Side-chain changes in a nanobody designed against Cupin

The target is Cupin, with this sequence: MSPFIHTDQIESKTLFPGFHARMVHTDGLTIAHFRIEKGCILPLHDHPHEQVSNIIEGTLELTVGEETLACTPGTVVTIPGNTPHSAVALTDCYVIDIFRPVREDYR

The starting nanobody, numbered sequentially and not by an antibody convention, is: QLQLVESGGGLVQAGGSMRLSCAASGSISNHLMGWHRQAPGKQRELVAAIQTRATNPDDSVKGRFTISRDNTKNTVYLQMNSLKVEDTAVYYCARLGLRGGGPEYYWGQGTQVTVSS

Co-folded model of the target and the binder:
């Protein structure tokens, strides 16, 4: 197995309307490269996985628990396991999410 | 079980306005609500959504369609202005959710909107 993976070679999955992910799974992590369409909303939800969201392009309004921020490129958001969160894409966005442990529901 | 009932559809002249209502049988507070439409021969598409703020994922309706909600009445609205013949469709109210990382949707039965030239 090559350790080198280009995301262009990964089939995109639509996980929710306007939320398109190309994903890599290791033994311990899931890494998701999200392309998010402007105006789309990810509903309030939680999951047991710890999540780190890295805003690379665009502005994503993210609510974590009771706190909300319009996250711009360079913003890193840490979301503990079982913490409710939601998102609104204020522009087209490119976001890299990291989950621990592996998101088996995404495989 | 949550039930969603749409009303307010019907026949309207192009350029006209119409307001759709969606009554929920239970609380919709903090939930993502949406309006979808399905024109003849087309896939069902999301045209407006609201959780804490309203959005229009479909650019063809931006500026013309406005979603809103009244949590005290458990009701979601779609204000449709400057209607075009192309807006003719069955309009569905939905609660759009996630469970276990996948979509969990509750749908109404739909209301017909017909725009005549």
């Amino acid at each position: 197995m090559s350790p080198f993976i280009h995301t262009d070679q990964i089939e995109s999955k639509t996980l929710f309307p306007g939320f398109h992910a190309r994903m890599v799974h290791t033994d311990g992590l899931t890494i998701a490269h999200f392309r998010i369409e402007k105006g789309c909303i990810l509903p309030l939800h939680d999951h047991p996985h710890e999540q780190v969201s890295n805003i690379i392009e665009g502005t994503l309004e993210l609510t974590v628990g009771e706190e909300t921020l319009a996250c711009t490129p360079g913003t890193v958001v840490t979301i503990p396991g079982n913490t409710p969160h939601s998102a609104v894409a204020l522009t087209d966005c490119y976001v890299i999410d990291i989950f621990r442990p592996v998101r088996e529901d995404y495989r | 079980q949550l039930q969603l009932v749409e009303s307010g559809g019907g026949l309207v002249q192009a350029g006209g306005s119409m307001r759709l209502s969606c009554a929920a049988s239970g609380s919709i507070s903090n939930h993502l609500m949406g309006w979808h439409r399905q024109a003849p021969g087309k896939q069902r598409e999301l045209v407006a959504a609201i959780q804490t703020r309203a959005t229009n994922p479909d650019d063809s309706v931006k500026g013309r369609f406005t979603i809103s909600r009244d949590n005290t009445k458990n009701t979601v609205y779609l204000q449709m202005n400057s209607l075009k013949v192309e807006d003719t469709a069955v309009y569905y109210c939905a609660r759009l959710g996630l469970r276990g990382g996948g979509p969990e949707y509750y749908w109404g039965q739909g209301t017909q909107v017909t725009v005549s030239s």

All structures and binding outcomes described here come from a structure prediction model, and none has been measured in an experiment.

The first variant carries P103L in CDR3, where the binder's proline only grazes target L15. The calculation strongly disfavors it, and the starting design remains the baseline. The variant cannot be placed on the target with confidence. Since the proline has so little contact to lose, the likelier problem is a lack of room for leucine.

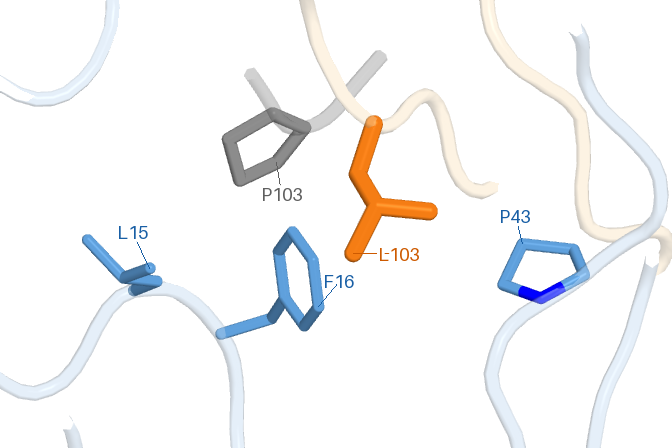
P103L near target L15, F16 and P43, with the old side chain in gray, the new one in orange and target residues in blue. Dashes in these pictures mark polar contacts in a single prediction; only those that persist from model to model count as bonds in the text.

L98V changes a CDR3 leucine that rests against target F16, L42, P43 and H45. Predicted binding is greatly reduced, so the leucine stays. No reliable complex emerges. Valine is also hydrophobic, but it is shorter and branches closer to the backbone, so it probably cannot reach across this largely nonpolar patch.

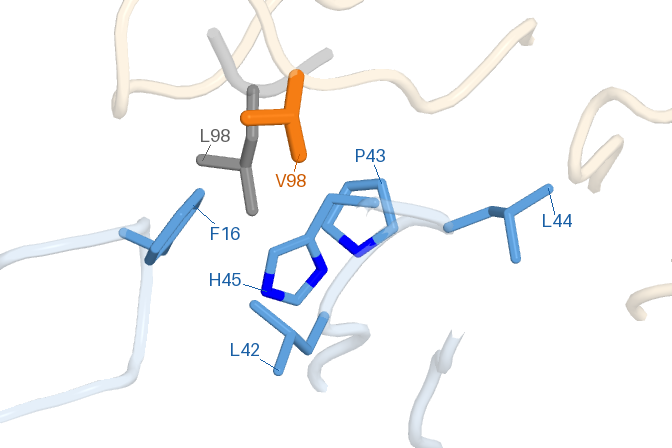
L98V beside target F16, L42, P43, L44 and H45.

The next variant combines N30R in CDR1 with L96M in CDR3. In the baseline, N30 brushes target L44, and L96 lightly touches target F16 and P43. The pair is predicted to strengthen binding and becomes the new baseline. R30 lies against target L44 and forms a salt bridge with E66, while M96 settles onto target F16. Binder Q51 gains a hydrogen bond to the backbone of target L42, although binder T55 loses its hold on target G39 and I41. Longer, flexible side chains may reach the surface more easily, but neither change can be credited alone.

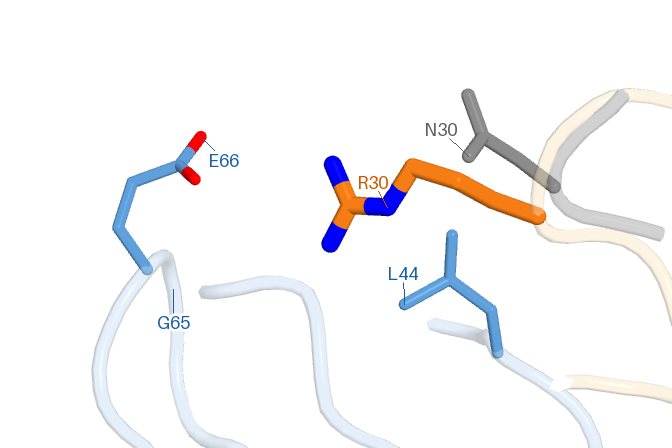
N30R with target L44, G65 and E66.

R30K and R53K exchange two binder arginines for lysines. R30 contacts target L44 and E66, and R53, in CDR2, forms a salt bridge with target E61. This variant is a poorer predicted binder and is set aside. Neither lysine keeps a steady contact, and the bond from binder Q51 to target L42 disappears. Positive charge alone thus seems insufficient to preserve these contacts, though the paired result does not show that either arginine is indispensable.

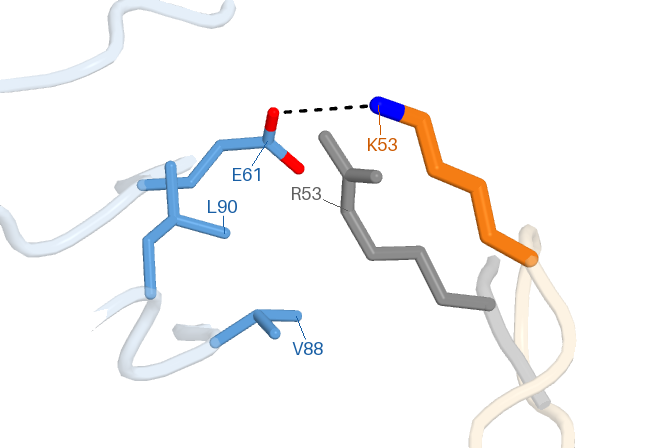
R53K with target E61, V88 and L90.

Q51I and L98N come together. Q51, in CDR2, lies against target I41 and P43 and hydrogen bonds to the backbone of L42 and L44, while binder L98 covers target F16, L42, P43 and H45. The combination is predicted to weaken binding severely, and the baseline stands. No dependable binding geometry is found. Isoleucine cannot make glutamine's side-chain hydrogen bonds, and asparagine brings a polar amide to a mostly nonpolar surface, so either change could be responsible.

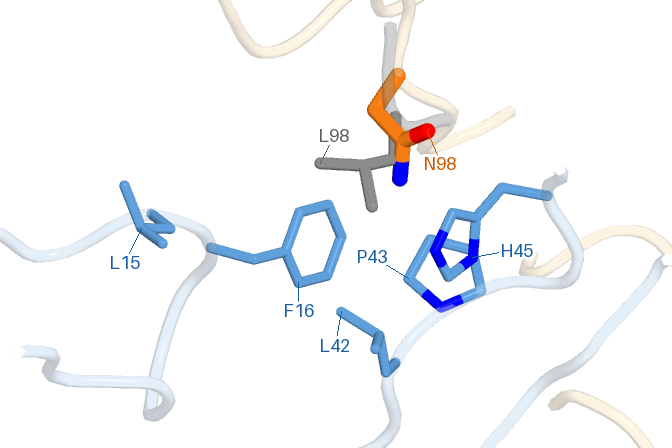
L98N, with the variant laid onto the earlier design's pose, near target L15, F16, L42, P43 and H45.

G97E adds a side chain to a CDR3 position that only skims target F16 and P43. Predicted binding is improved, and E97 joins the baseline. The glutamate makes no more contact than the glycine does. Elsewhere, binder T55 regains its packing against target G39 and I41 and its hydrogen bond to the G39 backbone, while binder Y105 leaves target F16. The benefit may be indirect, perhaps through the shape of the loop.

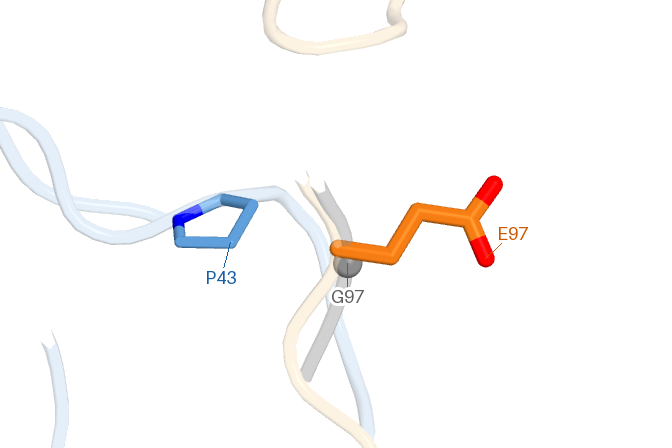
G97E next to target P43.

In CDR1, L32Y replaces a leucine seated on target F16, I41 and P43. The result is a much poorer predicted binder, and L32 is retained. Tyrosine touches the same target residues, so the contacts alone do not explain the loss. Its large, flat ring may fit this surface less well than leucine's compact branch.

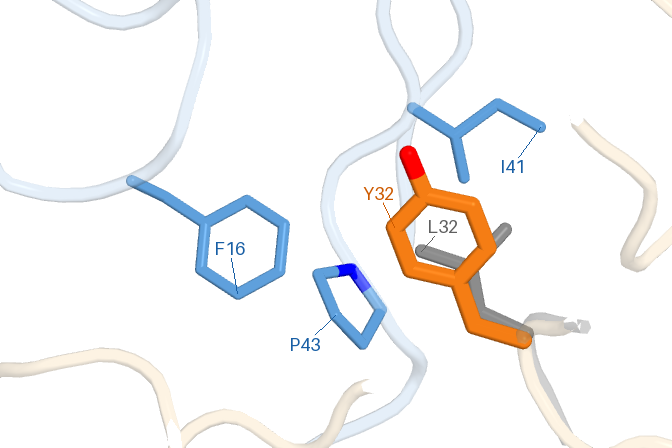
L32Y against target F16, I41 and P43.

H31Y alters the neighboring binder residue, which has no lasting contact with the target. Predicted binding is essentially unchanged, and the baseline keeps its histidine. The tyrosine also finds no steady partner, which suggests that this position lies outside the working interface.

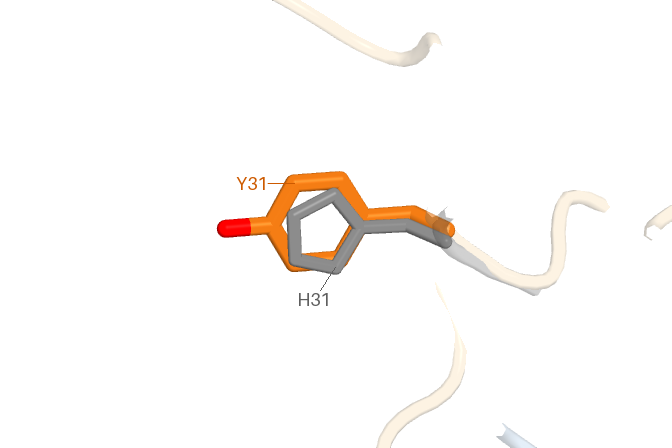
H31Y, with no target residue close enough to be drawn.

R30G removes the arginine side chain introduced earlier, which in the current baseline only brushes target L44. The calculation has no clear preference, so R30 stays. Glycine makes no steady contact, implying that the arginine contributes little in this setting. A residue that arrives in an improved variant is not necessarily one that sustains the improvement.

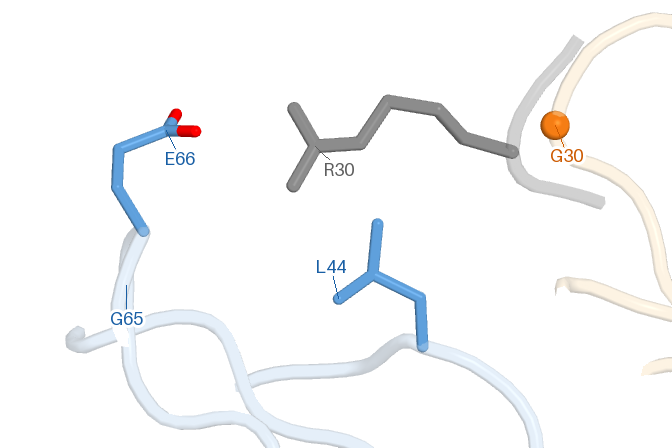
R30G near target L44, G65 and E66.

P103A returns to the CDR3 proline, which now rests on target F16 and P17. This variant is about as good a predicted binder as the baseline and is not carried forward. Alanine keeps both contacts. Taken with P103L, this suggests that the position depends more on a small side chain than on the rigidity of proline.

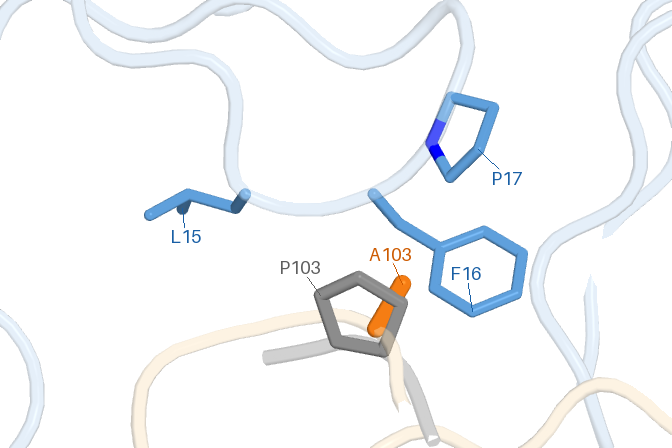
P103A beside target L15, F16 and P17.

M96Y and G102K both change CDR3, where M96 lies against target F16 and G102 grazes target L15. The pair is heavily disfavored by the calculation, and neither is kept. The variant has no convincing placement on the target. Tyrosine may crowd target F16, or lysine may disturb a turn that relies on glycine's flexibility, but these effects cannot be separated here.

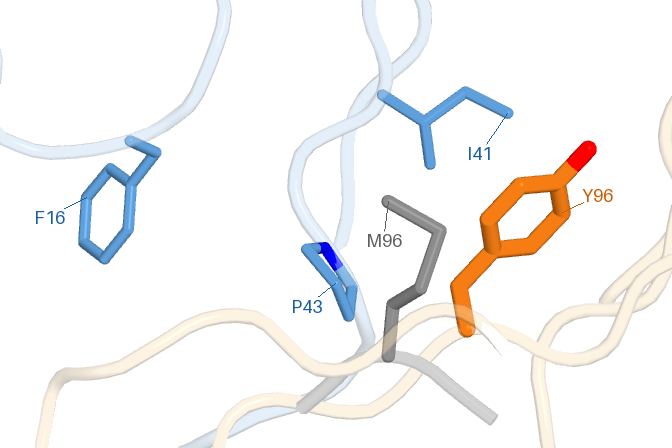
M96Y with target F16, I41 and P43.

Another variant pairs R53S with E97K. Binder R53 has a salt bridge to target E61 and leans on V88 and L90, whereas binder E97 scarcely meets target F16 and P43. Predicted binding is reduced, leaving the baseline as it is. Serine holds none of the arginine's contacts, and K97 remains as peripheral as the glutamate. Binder N56 takes over from T55 at target G39 and I41. The cost could come from the shorter side chain at 53, the charge reversal at 97, or both.

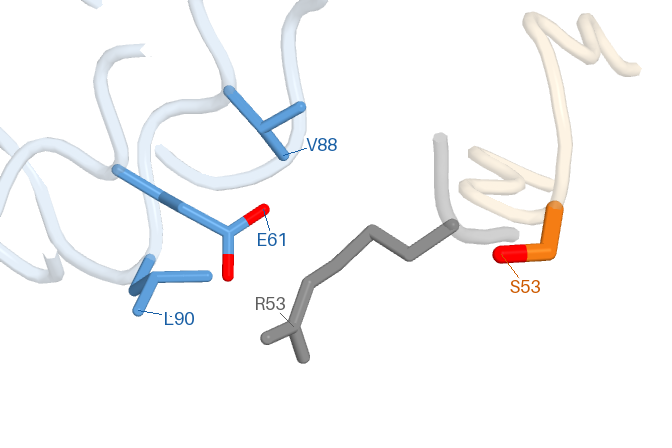
R53S near target E61, V88 and L90.

T55Q and P103E affect two different loops. T55, in CDR2, sits against target G39 and I41 and hydrogen bonds to the G39 backbone, and binder P103 meets target F16 and P17. Together the changes are predicted to weaken binding sharply, and both are dropped. The modelled complex is too uncertain for its contacts to be read. Both replacements are longer, and crowding at 103 would agree with P103L, although T55Q may also contribute.

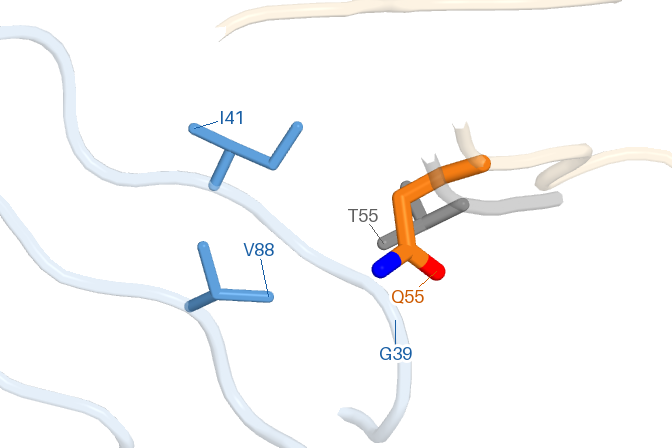
T55Q with target G39, I41 and V88.

L32F puts phenylalanine in place of the CDR1 leucine on target F16, I41 and P43. The calculation strongly disfavors the change, so the baseline keeps L32. No trustworthy arrangement of the two proteins results. Phenylalanine lacks tyrosine's hydroxyl group, so the poor showing of both points to the aromatic ring itself as the likely obstacle.

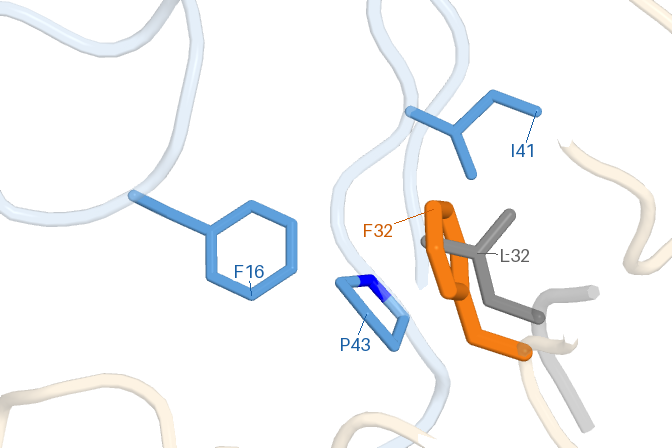
L32F against target F16, I41 and P43.

T52G removes a CDR2 side chain that makes only glancing contact with target E61 and V88. This variant is a better predicted binder and becomes the baseline. Glycine has no steady contact of its own, but its neighbors shift. Binder A54 now rests on target V88, and binder N56 lies against target G39 and hydrogen bonds to its backbone. Meanwhile, binder R53 gives up target E61, V88 and L90. Glycine probably lets the loop take a shape that more than repays the lost salt bridge.

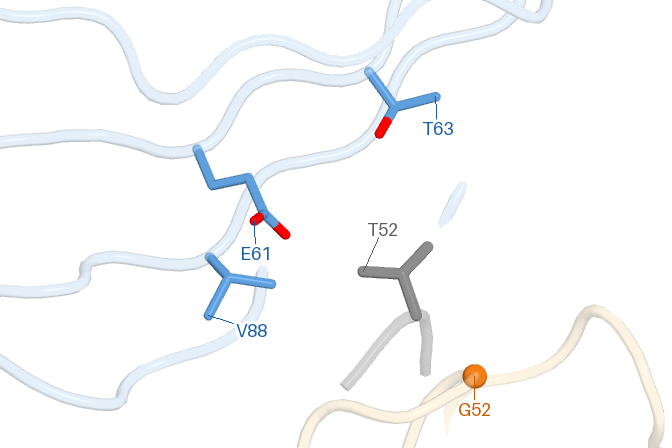
T52G near target E61, T63 and V88.

Q51W replaces the glutamine that covers target I41 and P43 and hydrogen bonds to the backbone of L44. Predicted binding is drastically reduced, and Q51 remains. The model finds no confident way to dock the variant. Tryptophan is probably too bulky here and is unlikely to reproduce the amide's bond to the target backbone.

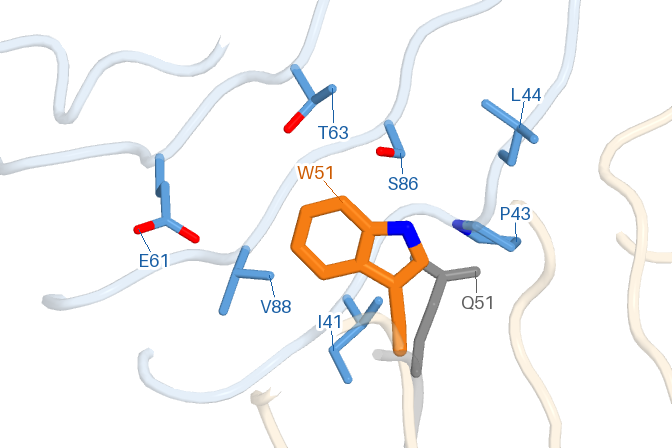
Q51W among target I41, P43, L44, E61, T63, S86 and V88.

A49Y and G101L enlarge two small binder residues. A49, in CDR2, just reaches target I41, and the backbone of G101, in CDR3, hydrogen bonds to target D105. The variant is a far poorer predicted binder and is discarded. Its position on the target is unresolved. Tyrosine might collide with target I41, or leucine might distort the turn that presents the backbone to D105.

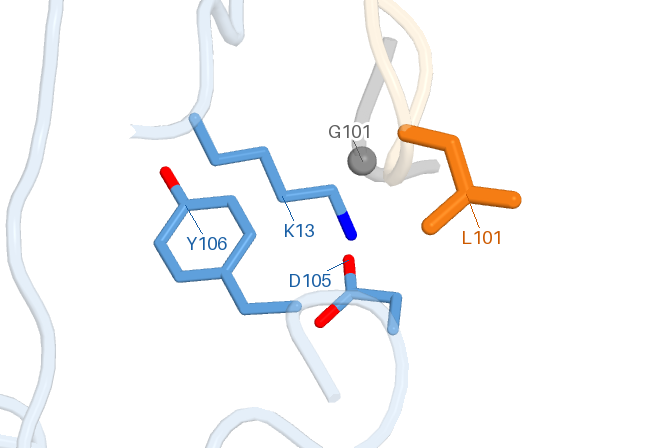
G101L, with the variant laid onto the earlier design's pose, near target K13, D105 and Y106.

P57Y changes a CDR2 proline with no persistent target contact. Predicted binding stays about level, and the baseline is retained. Tyrosine does not engage the target either. Binder A54 gains contact with target I41, while binder N56 loses its hydrogen bond to target G39 and binder Y105 loses contact with target F16. These shifts may be minor or may offset one another.

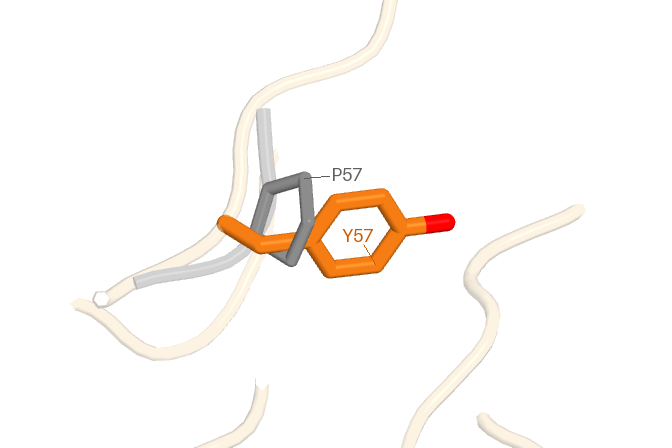
P57Y, with no target residue near enough to be shown.

The best design overall carries N30R, T52G, L96M and G97E. It is a far better predicted binder than the starting nanobody, and its interface is modelled with confidence.

Its sequence is: QLQLVESGGGLVQAGGSMRLSCAASGSISRHLMGWHRQAPGKQRELVAAIQGRATNPDDSVKGRFTISRDNTKNTVYLQMNSLKVEDTAVYYCARMELRGGGPEYYWGQGTQVTVSS

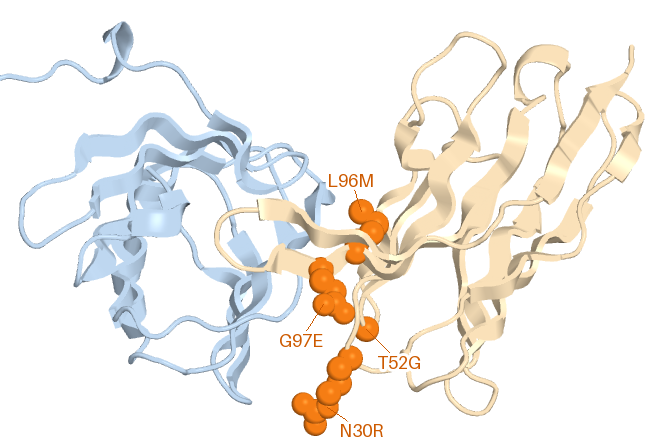
The whole final complex, with the target in pale blue, the binder in pale orange and the side chains that differ from the start as orange spheres.

Against this target, the predictions favor closely fitted hydrophobic side chains on the surface formed by target F16, I41, L42 and P43. Binder L32 and L98 carry much of this packing, and shape appears to matter as much as hydrophobicity, since aromatic rings at 32 and valine at 98 are strongly disfavored. Binder P103 and Y105 add contacts with target F16, and position 103 is best kept small, as proline or alanine.

Around this patch, the favored design makes hydrogen bonds from binder Q51 to the backbone of target L44, from binder N56 to the backbone of target G39, and from the backbone of binder G101 to target D105. Binder A54 and R30 supply further packing, against target V88 and L44 respectively. Glycine at 52 and glutamate at 97 are favored despite having little direct contact, probably through their effects on the loops, while binder positions 30, 31 and 57 tolerate the single changes tried.

The predictions therefore favor keeping both leucines, the glutamine at 51 and the glycine at 52, and they do not require the salt bridges to target E61 and E66. They argue against added bulk at binder positions 32, 51 and 103 and, less certainly because those changes come only in pairs, against the larger residues tried at 49, 55, 101 and 102 and tyrosine at 96.